The target is a SWIRM domain-containing protein from Coemansia, possibly a single domain of it.

Target sequence: MKPSVSTCNVRWAKAPPMDISRYPLAQTLSPAEQECCSNLRLLPEQYIEVKHTLIHAGRTYPRGSFKKRDAQKLCHIDVNKTSKVFEWFVKLNWVPNTLCRNLNKIV

Starting nanobody, numbered sequentially along the chain: QVQLVESGGGLVQAGGSLRLSCAASGSISSLLSMGWYRQAPGKQRELVAVIISGRLTEYADSVEGRSTISSDNAKNTVYLQLSSLKPEDTAVYYCNALQLRRRSTSGIDEYWGQGTQVTVSS

Structure prediction before any mutation:
């Protein structure tokens, strides 16, 4: 699945963005996802593994229990880069918000 | 150090099928991905198929529906089944592997095989 996302807010201050256009697998990602890879200096393969890991865990953990710390333990990239992808995916609603309250269920 | 050995290339008539194999050996610890790229004479190397973490597959549009990548994770081997072959599929097919460096989340080592020729006659 390649959801359309118009912008990427992810920043990585430790190094300049990496040119990922030279990696053919980048073409399977949306422009915003390519920007995420570039800004975090991740190969498309790294990003794809992280993406599927976070989305899967977000769906399988009890609601509200999947936290940034859990994401860091599951992913195979720098823990700070993981945190940035996690936060972005929460904003995109691809990973559930970590708040204890269930905003979709008030009854 | 990881070595990649491709096999299964050869000459086949259009419409035929081939199965390529790539076995990884050496200092294998944490493979992120294995996959196949190809390069026809005078063209740039292009993606064919990649399997990530032994389960997540991605295909180039040009071979989607005509190719299947699979892995035998116990043997650190990947296979590419090509079917409905066309003369345009003629190329040297290269195996690629990415390995995460042990005890580091920032390091990636990249390995390439020497390639196996696939020739599709019309």
């Amino acid at each position: 699945m390649k959801p359309s996302v118009s912008t990427c807010n992810v920043r990585w201050a430790k190094a300049p963005p990496m040119d990922i256009s030279r990696y053919p697998l980048a073409q399977t990602l949306s422009p915003a996802e390519q920007e995420c890879c570039s800004n975090l200096r991740l190969l498309p393969e790294q990003y794809i593994e992280v993406k599927h890991t976070l989305i899967h865990a977000g769906r399988t953990y009890p609601r509200g229990s999947f936290k940034k710390r859990d994401a860091q333990k599951l992913c195979h990239i720098d823990v700070n880069k993981t945190s940035k992808v996690f936060e972005w995916f929460v904003k995109l609603n691809w990973v559930p918000n970590t708040l204890c309250r269930n905003l979709n269920k008030i009854v | 150090q990881v070595q990649l050995v491709e096999s299964g290339g050869g000459l086949v008539q259009a419409g035929g099928s081939l199965r390529l194999s790539c076995a990884a050996s050496g200092s294998i610890s944490s493979l992120l991905s294995m996959g196949w790229y190809r390069q026809a004479p005078g063209k740039q190397r292009e993606l064919v198929a990649v399997i990530i973490s032994g389960r997540l597959t991605e295909y180039a549009d040009s071979v989607e529906g005509r190719s299947t990548i699979s892995s035998d994770n116990a043997k650190n081997t990947v296979y590419l089944q090509l079917s409905s072959l066309k003369p345009e599929d003629t190329a040297v097919y290269y195996c690629n592997a990415l390995q995460l460096r042990r005890r580091s989340t920032s390091g990636i080592d990249e390995y390439w095989g020497q390639g196996t020729q696939v020739t599709v006659s019309s």

All structures and binding effects described here are computed, and none has been measured.

Trial 1 introduces Q99K, L100I and E110L into CDR3 of the starting design, the first incumbent. None of the original residues touches the target steadily. With these mutations in place, the target is predicted to be engaged far worse than by the incumbent. No reliable pose emerges, and the contacts do not explain why.

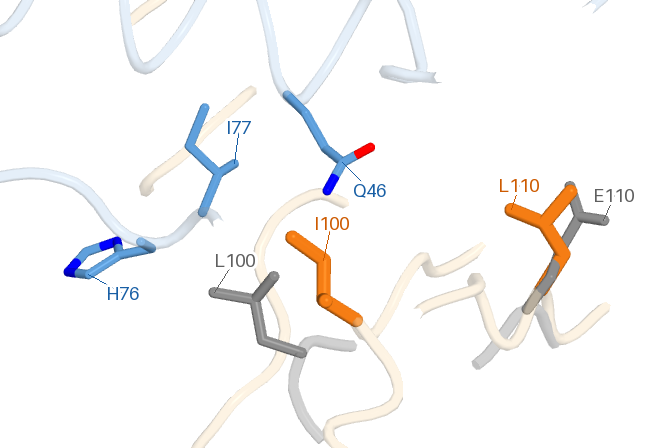
L100I and E110L, laid onto the earlier pose near target Q46, H76 and I77, with old side chains gray, new ones orange and target residues blue. Only one of the repeated predictions is pictured each time, with dashes for its possible hydrogen bonds; the description keeps to bonds found in a majority of the models.

Trial 2 combines L32Y, L56S and D109P. Binder L32 (CDR1) rests on target E45, L56 (CDR2) on target H52, and D109 (CDR3) has no stable partner. The predicted interaction is essentially undisturbed, and the incumbent stays. In a shifted pose, Y32 lies against target E45, Q46 and E49 and hydrogen-bonds to E49, while S56 only grazes the target. The tyrosine's gain may be offset by the leucine's loss.

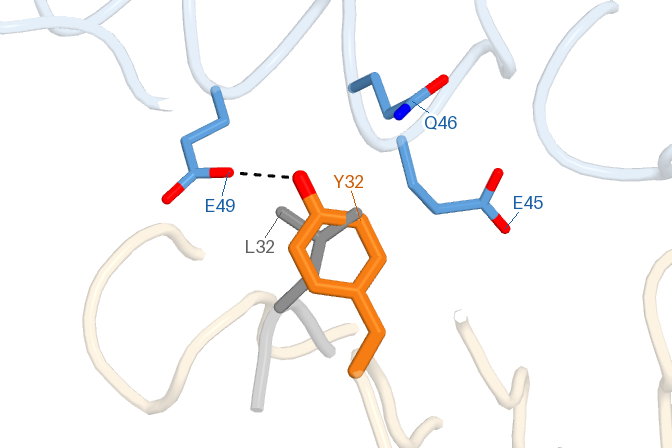
L32Y beside target E45, Q46 and E49.

Trial 3 joins L32Y with S53N and I108V. Besides the L32 contact with target E45, these replace the hydrogen bond from S53 (CDR2) to target E49 and the packing of I108 (CDR3) on target L43. The resulting complex is likely tighter than the incumbent's, and all three mutations are carried forward. The pose shifts, and Y32 makes the same contacts as in trial 2 plus a hydrogen bond to the target's E45 backbone. N53 both bonds to and packs against target E49, and V108 still meets target L43. Neutral hydrogen-bond donors appear to suit this acidic patch, and the retained binder L56 now reaches E49 too.

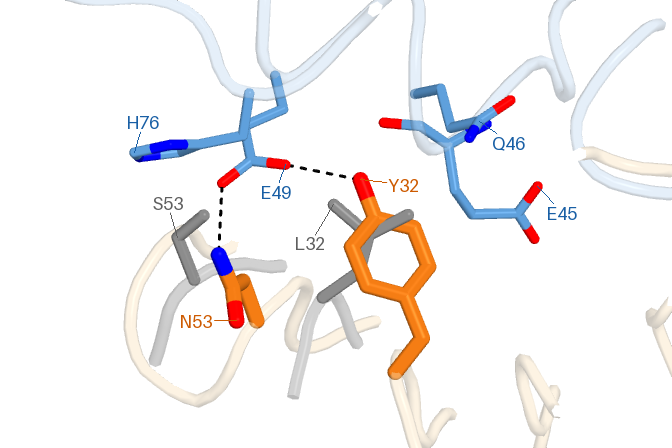
L32Y and S53N with target E45, Q46, E49 and H76.

Trial 4 makes G54E, D109A and E110L. Binder G54 (CDR2) and D109 have no lasting contacts, and E110 brushes target R22 and P24. With this set, the target is predicted to be engaged better, and the variant becomes the incumbent. E54 and A109 stay out of contact, but L110 settles against target R22, Y23 and P24. Nearby, binder L98 gains target Y23 and L100 gains target L43, although Y32 loses its backbone bond. Leucine plausibly suits the tyrosine and proline rings better than a carboxylate does, but E110L was also in trial 1, so its partners matter.

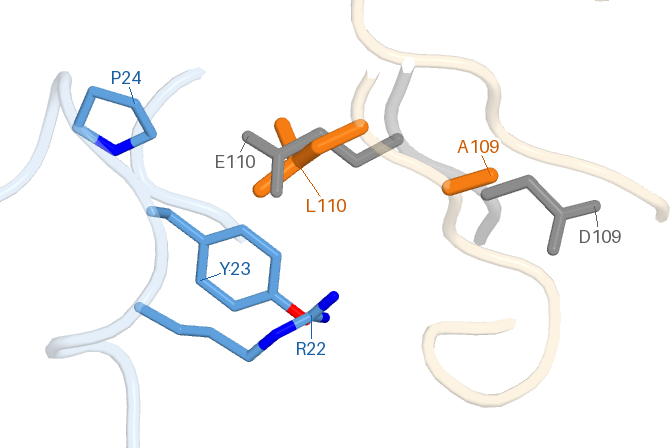
E110L and D109A with target R22, Y23 and P24.

Trial 5 tests R55I, L56T and L98I. In CDR2, R55 forms a salt bridge with target E49 and L56 covers target I48, E49 and H52; in CDR3, L98 contacts target Y23. These mutations are predicted to undermine the interaction, so the incumbent stands. The binder docks differently, with its I55 on target R59, T56 on target W94 and I98 on target T28 and I48. Losing the salt bridge and the leucine's coverage may release CDR2 from its site.

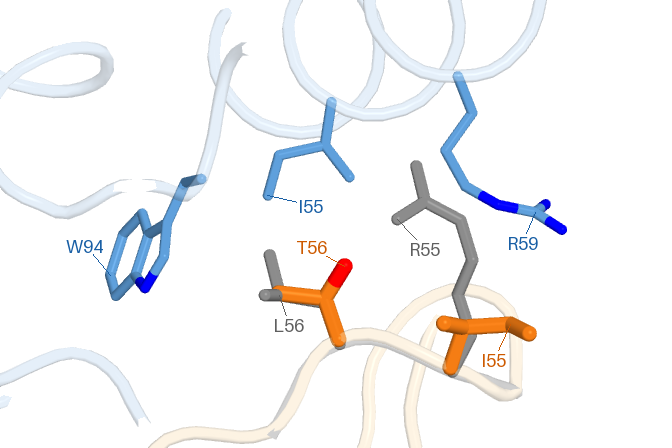
L56T and R55I near target I55, R59 and W94, with the old binder laid onto the new pose.

Trial 6 pairs N53G with L56T and L98I, altering the asparagine bonded to target E49 and the same two leucines. This complex is likely looser than the incumbent's and is not kept. The pose again differs: the G53 backbone bonds to target R59, and T56 meets target I55 and W94. Since binder R55 is retained here, the two shared mutations are plausible causes of the move.

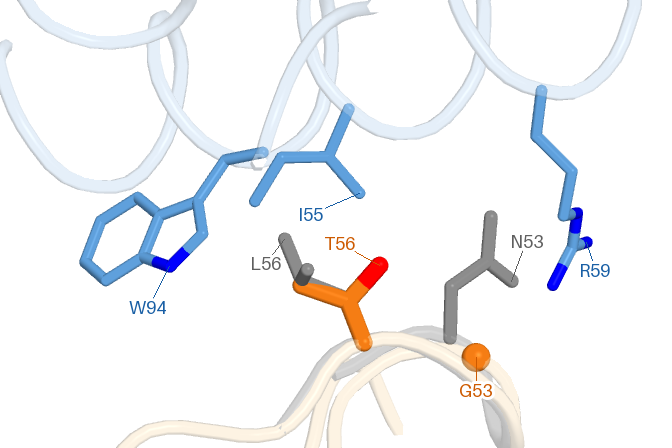
L56T and N53G near target I55, R59 and W94, with the old binder laid onto the new pose.

Trial 7 introduces S33I, L98F and T105Y. S33 (CDR1) grazes target E45, L98 rests on target Y23, and T105 (CDR3) on target M18 and L43. With these in place, predicted engagement is far worse than the incumbent's. No dependable pose is found. All three side chains grow, so crowding is a possible cause.

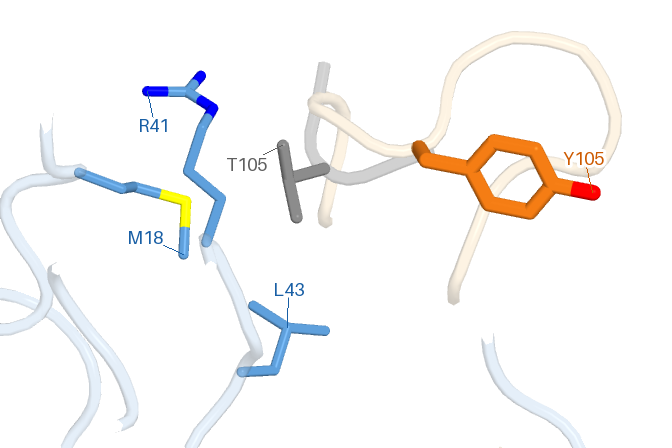
T105Y, laid onto the earlier pose near target M18, R41 and L43.

Trial 8 makes Y32R, L56Y and L100M. Y32 lies on target E45 and Q46 and bonds to E49, L56 spans target I48, E49 and H52, and L100 touches target L43 and Q46. The modelled interaction is undermined, leaving the incumbent in place. R32 forms a salt bridge with target E49 but lacks the ring's packing, Y56 misses target I48, and M100 keeps both partners. The charge pair seemingly does not repay the lost packing.

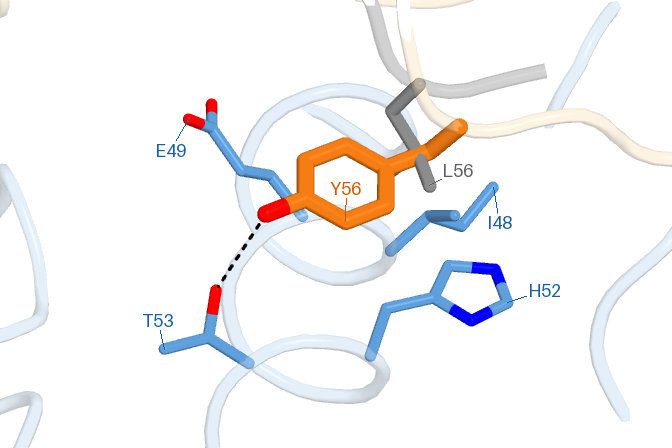
L56Y with target I48, E49, H52 and T53.

Trial 9 combines S33T, I52M and V108D. S33 skims target E45, I52 (CDR2) packs against target E45 and I48, and V108 against target Y23 and L43. The complex is likely looser than the incumbent's, and the mutations are dropped. T33 gains target E45 while M52 loses it. D108 pairs with target R22 and bonds to Y23, but leaves L43. Burying a carboxylate in this largely nonpolar patch may cost more than those bonds return.

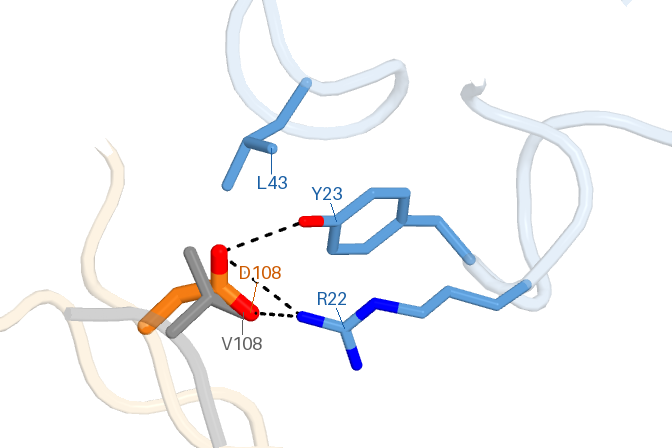
V108D with target R22, Y23 and L43.

Trial 10 tests Y32L, L100I and R103G. These replace the tyrosine on target E45, Q46 and E49, the leucine on target L43 and Q46, and a CDR3 arginine that just reaches target H76. The target is predicted to be engaged worse than by the incumbent. The binder relocates, placing L32 on target K51 and H52 and I100 on target I55 and W94. Leucine cannot supply the tyrosine's hydrogen bond, which may help to fix the pose.

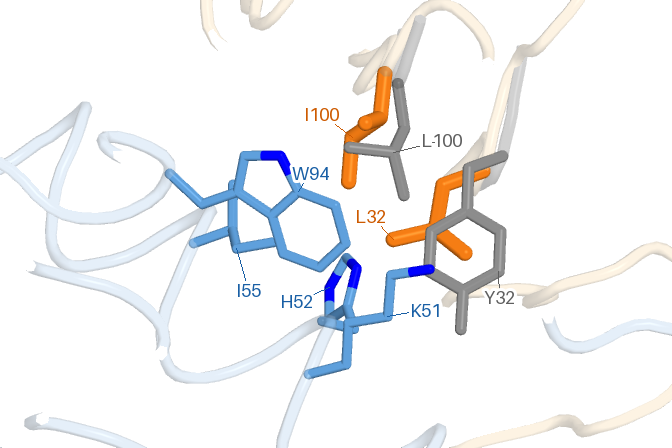
Y32L and L100I near target K51, H52, I55 and W94, with the old binder laid onto the new pose.

Trial 11 introduces Y32H, N53E and R103Y, changing two hydrogen-bond partners of target E49 and the arginine near target H76. The predicted interaction is severely undermined, and the incumbent remains. No pose can be assigned with confidence. A glutamate at binder position 53 would probably be repelled by target E49.

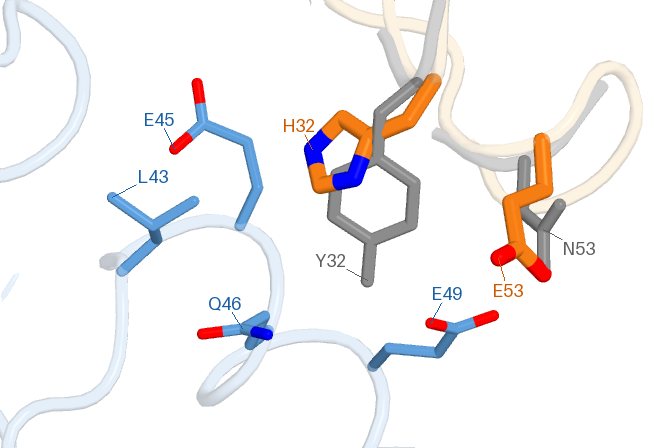
Y32H and N53E, laid onto the earlier pose near target L43, E45, Q46 and E49.

Trial 12 makes L98Y, T105M and L110V in CDR3. L98 contacts target Y23, T105 target M18 and L43, and L110 target R22, Y23 and P24. The complex is likely far looser than the incumbent's. The model gives no trustworthy pose. As in trial 7, positions 98 and 105 both grow, again suggesting limited room.

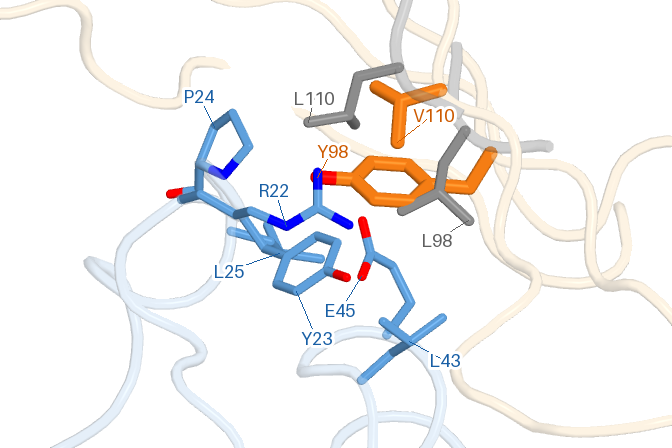
L98Y and L110V with target R22, Y23, P24, L25, L43 and E45.

Trial 13 combines S33N, L100F and T105W. S33 lies at the edge of target E45, while L100 and T105 share target L43 and respectively touch Q46 and M18. With these mutations, the target is expected to be engaged far worse than by the incumbent. In a different pose, F100 lands on target I48, E49 and H52, W105 scarcely reaches target E45, and N33 has no steady partner. The two rings may be too large for the site around target L43.

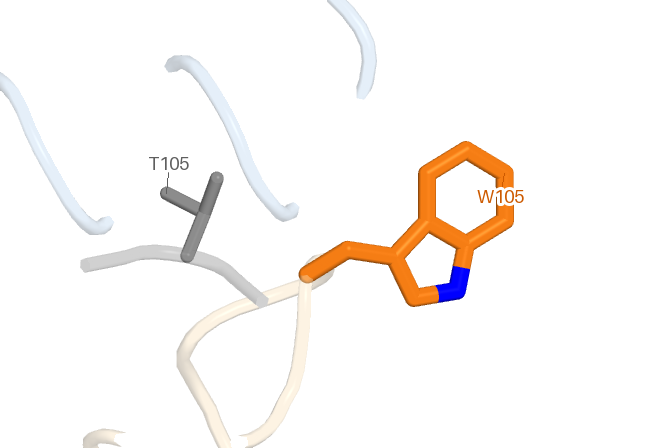
T105W, with the old binder laid onto the new pose and no target residue close enough to draw.

Trial 14 tests Y32K, S33Y and E58H. Y32 holds target E45, Q46 and E49, S33 brushes target E45, and E58 (CDR2) packs on target I48 and H52 and bonds to H52. The predicted interaction is undermined, so the incumbent stays. K32 pairs with target E49, and Y33 takes over the old tyrosine's contacts. However, H58 loses target H52, and binder I52 leaves target E45 and I48. The relocated ring may disturb CDR2 packing.

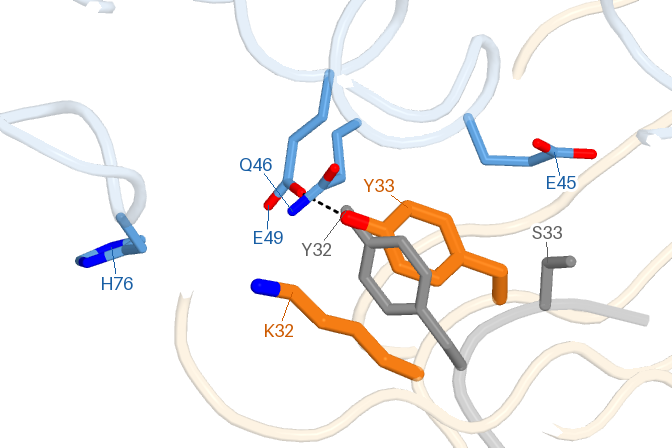
Y32K and S33Y with target E45, Q46, E49 and H76.

Trial 15 makes Y32L, R55I and L56F, replacing a hydrogen bond, a salt bridge and a packing contact that all involve target E49. This complex is likely looser than the incumbent's and is set aside. The binder docks elsewhere, with its L32 on target H56, F56 on target I55, R59 and W94, and its own I55 without steady contact. Removing two polar links to E49 probably loosens the original site.

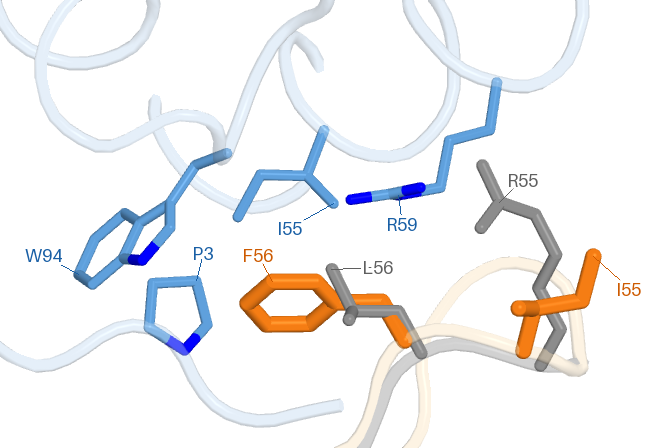
L56F and R55I near target P3, I55, R59 and W94, with the old binder laid onto the new pose.

Trial 16 introduces Y32R, S33K and V108D, at the CDR1 pair facing target E45 and the valine on target Y23 and L43. With these in place, modelled engagement is far worse than the incumbent's. No credible pose results. The new charges nominally complement the target, but may not make up for the packing of tyrosine and valine.

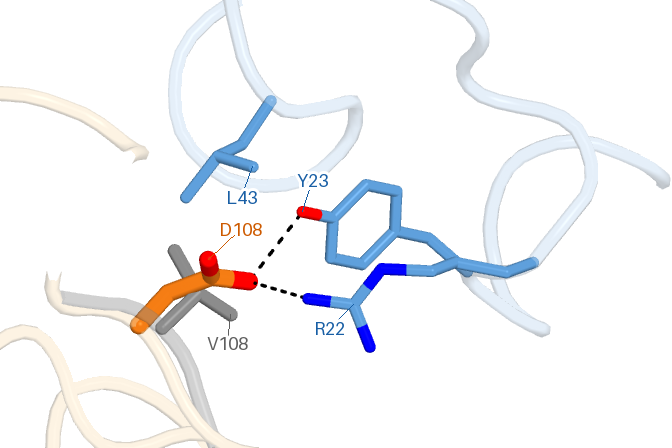
V108D with target R22, Y23 and L43.

Trial 17 combines Y32D, E58H and L110M. Y32 bonds to target E49, E58 bonds to target H52, and L110 covers target R22, Y23 and P24. The interaction is predicted to be greatly undermined, and the incumbent is retained. In a shifted pose, D32 has no stable contact, H58 keeps only target I48 and M110 only target P24. Repulsion between D32 and target E45 and E49 likely compounds these losses.

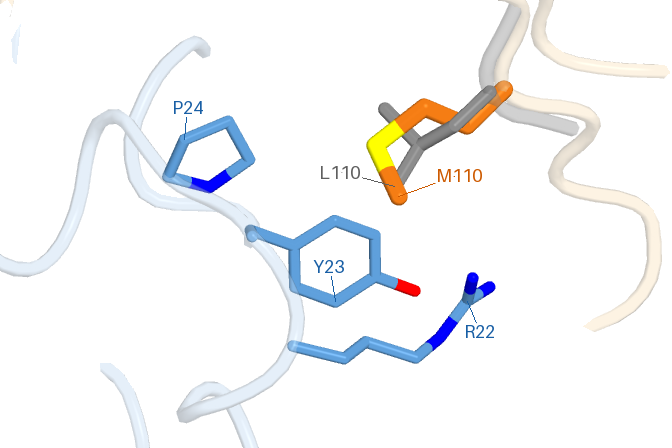
L110M with target R22, Y23 and P24.

Trial 18 makes I52V, R55E and L56I in CDR2. I52 rests on target E45 and I48, R55 pairs with target E49, and L56 spans target I48, E49 and H52. The complex is likely far looser than the incumbent's. No convincing pose is obtained. Reversing the charge at position 55 would be expected to turn attraction to target E49 into repulsion.

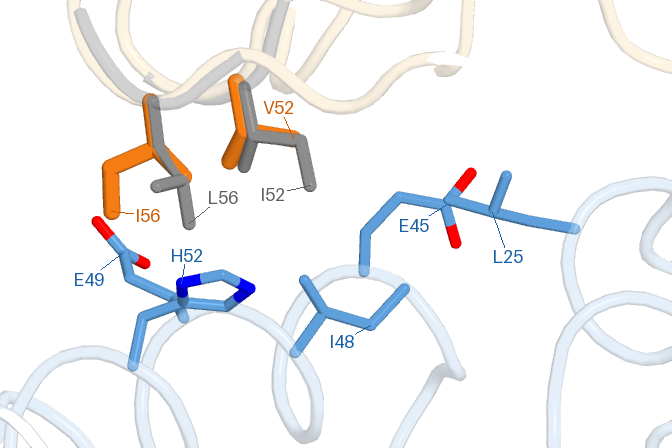
L56I and I52V, laid onto the earlier pose near target L25, E45, I48, E49 and H52.

The best design overall is that of trial 4, carrying L32Y, S53N, G54E, I108V, D109A and E110L. It is predicted to bind far better than the start, with moderate confidence in the modelled interface.

Final sequence: QVQLVESGGGLVQAGGSLRLSCAASGSISSLYSMGWYRQAPGKQRELVAVIINERLTEYADSVEGRSTISSDNAKNTVYLQLSSLKPEDTAVYYCNALQLRRRSTSGVALYWGQGTQVTVSS

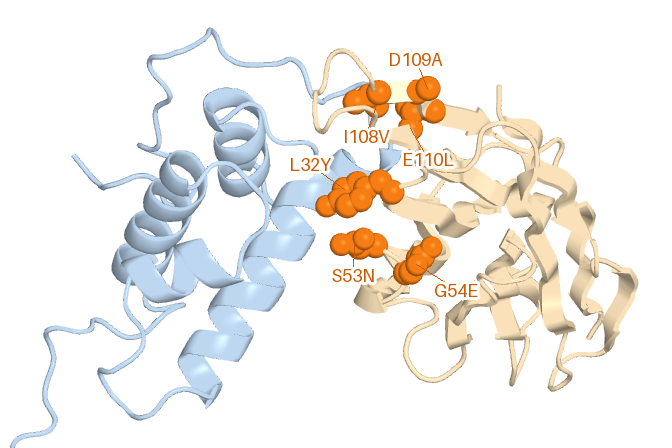
The final complex, with the target pale blue, the binder pale orange and side chains that differ from the start as orange spheres.

The predictions favor a binder that covers two patches, though every trial changes several residues and no single mutation is isolated. At the acidic helical patch, they favor tyrosine at binder position 32, packing on target E45 and Q46, with that tyrosine, N53 and R55 all making polar links to target E49. Binder I52 and L56 supply aliphatic packing on target I48, and E58 hydrogen-bonds to target H52.

At the more nonpolar patch of target M18, Y23, P24, L25 and L43, they favor modestly sized, uncharged side chains: binder L98, L100, T105, V108 and L110, supported by Y37, L47, V50 and W112. They disfavor acids at binder positions 32, 53, 55 and 108, larger residues at 33, 98 and 105, and trading existing packing for a new salt bridge.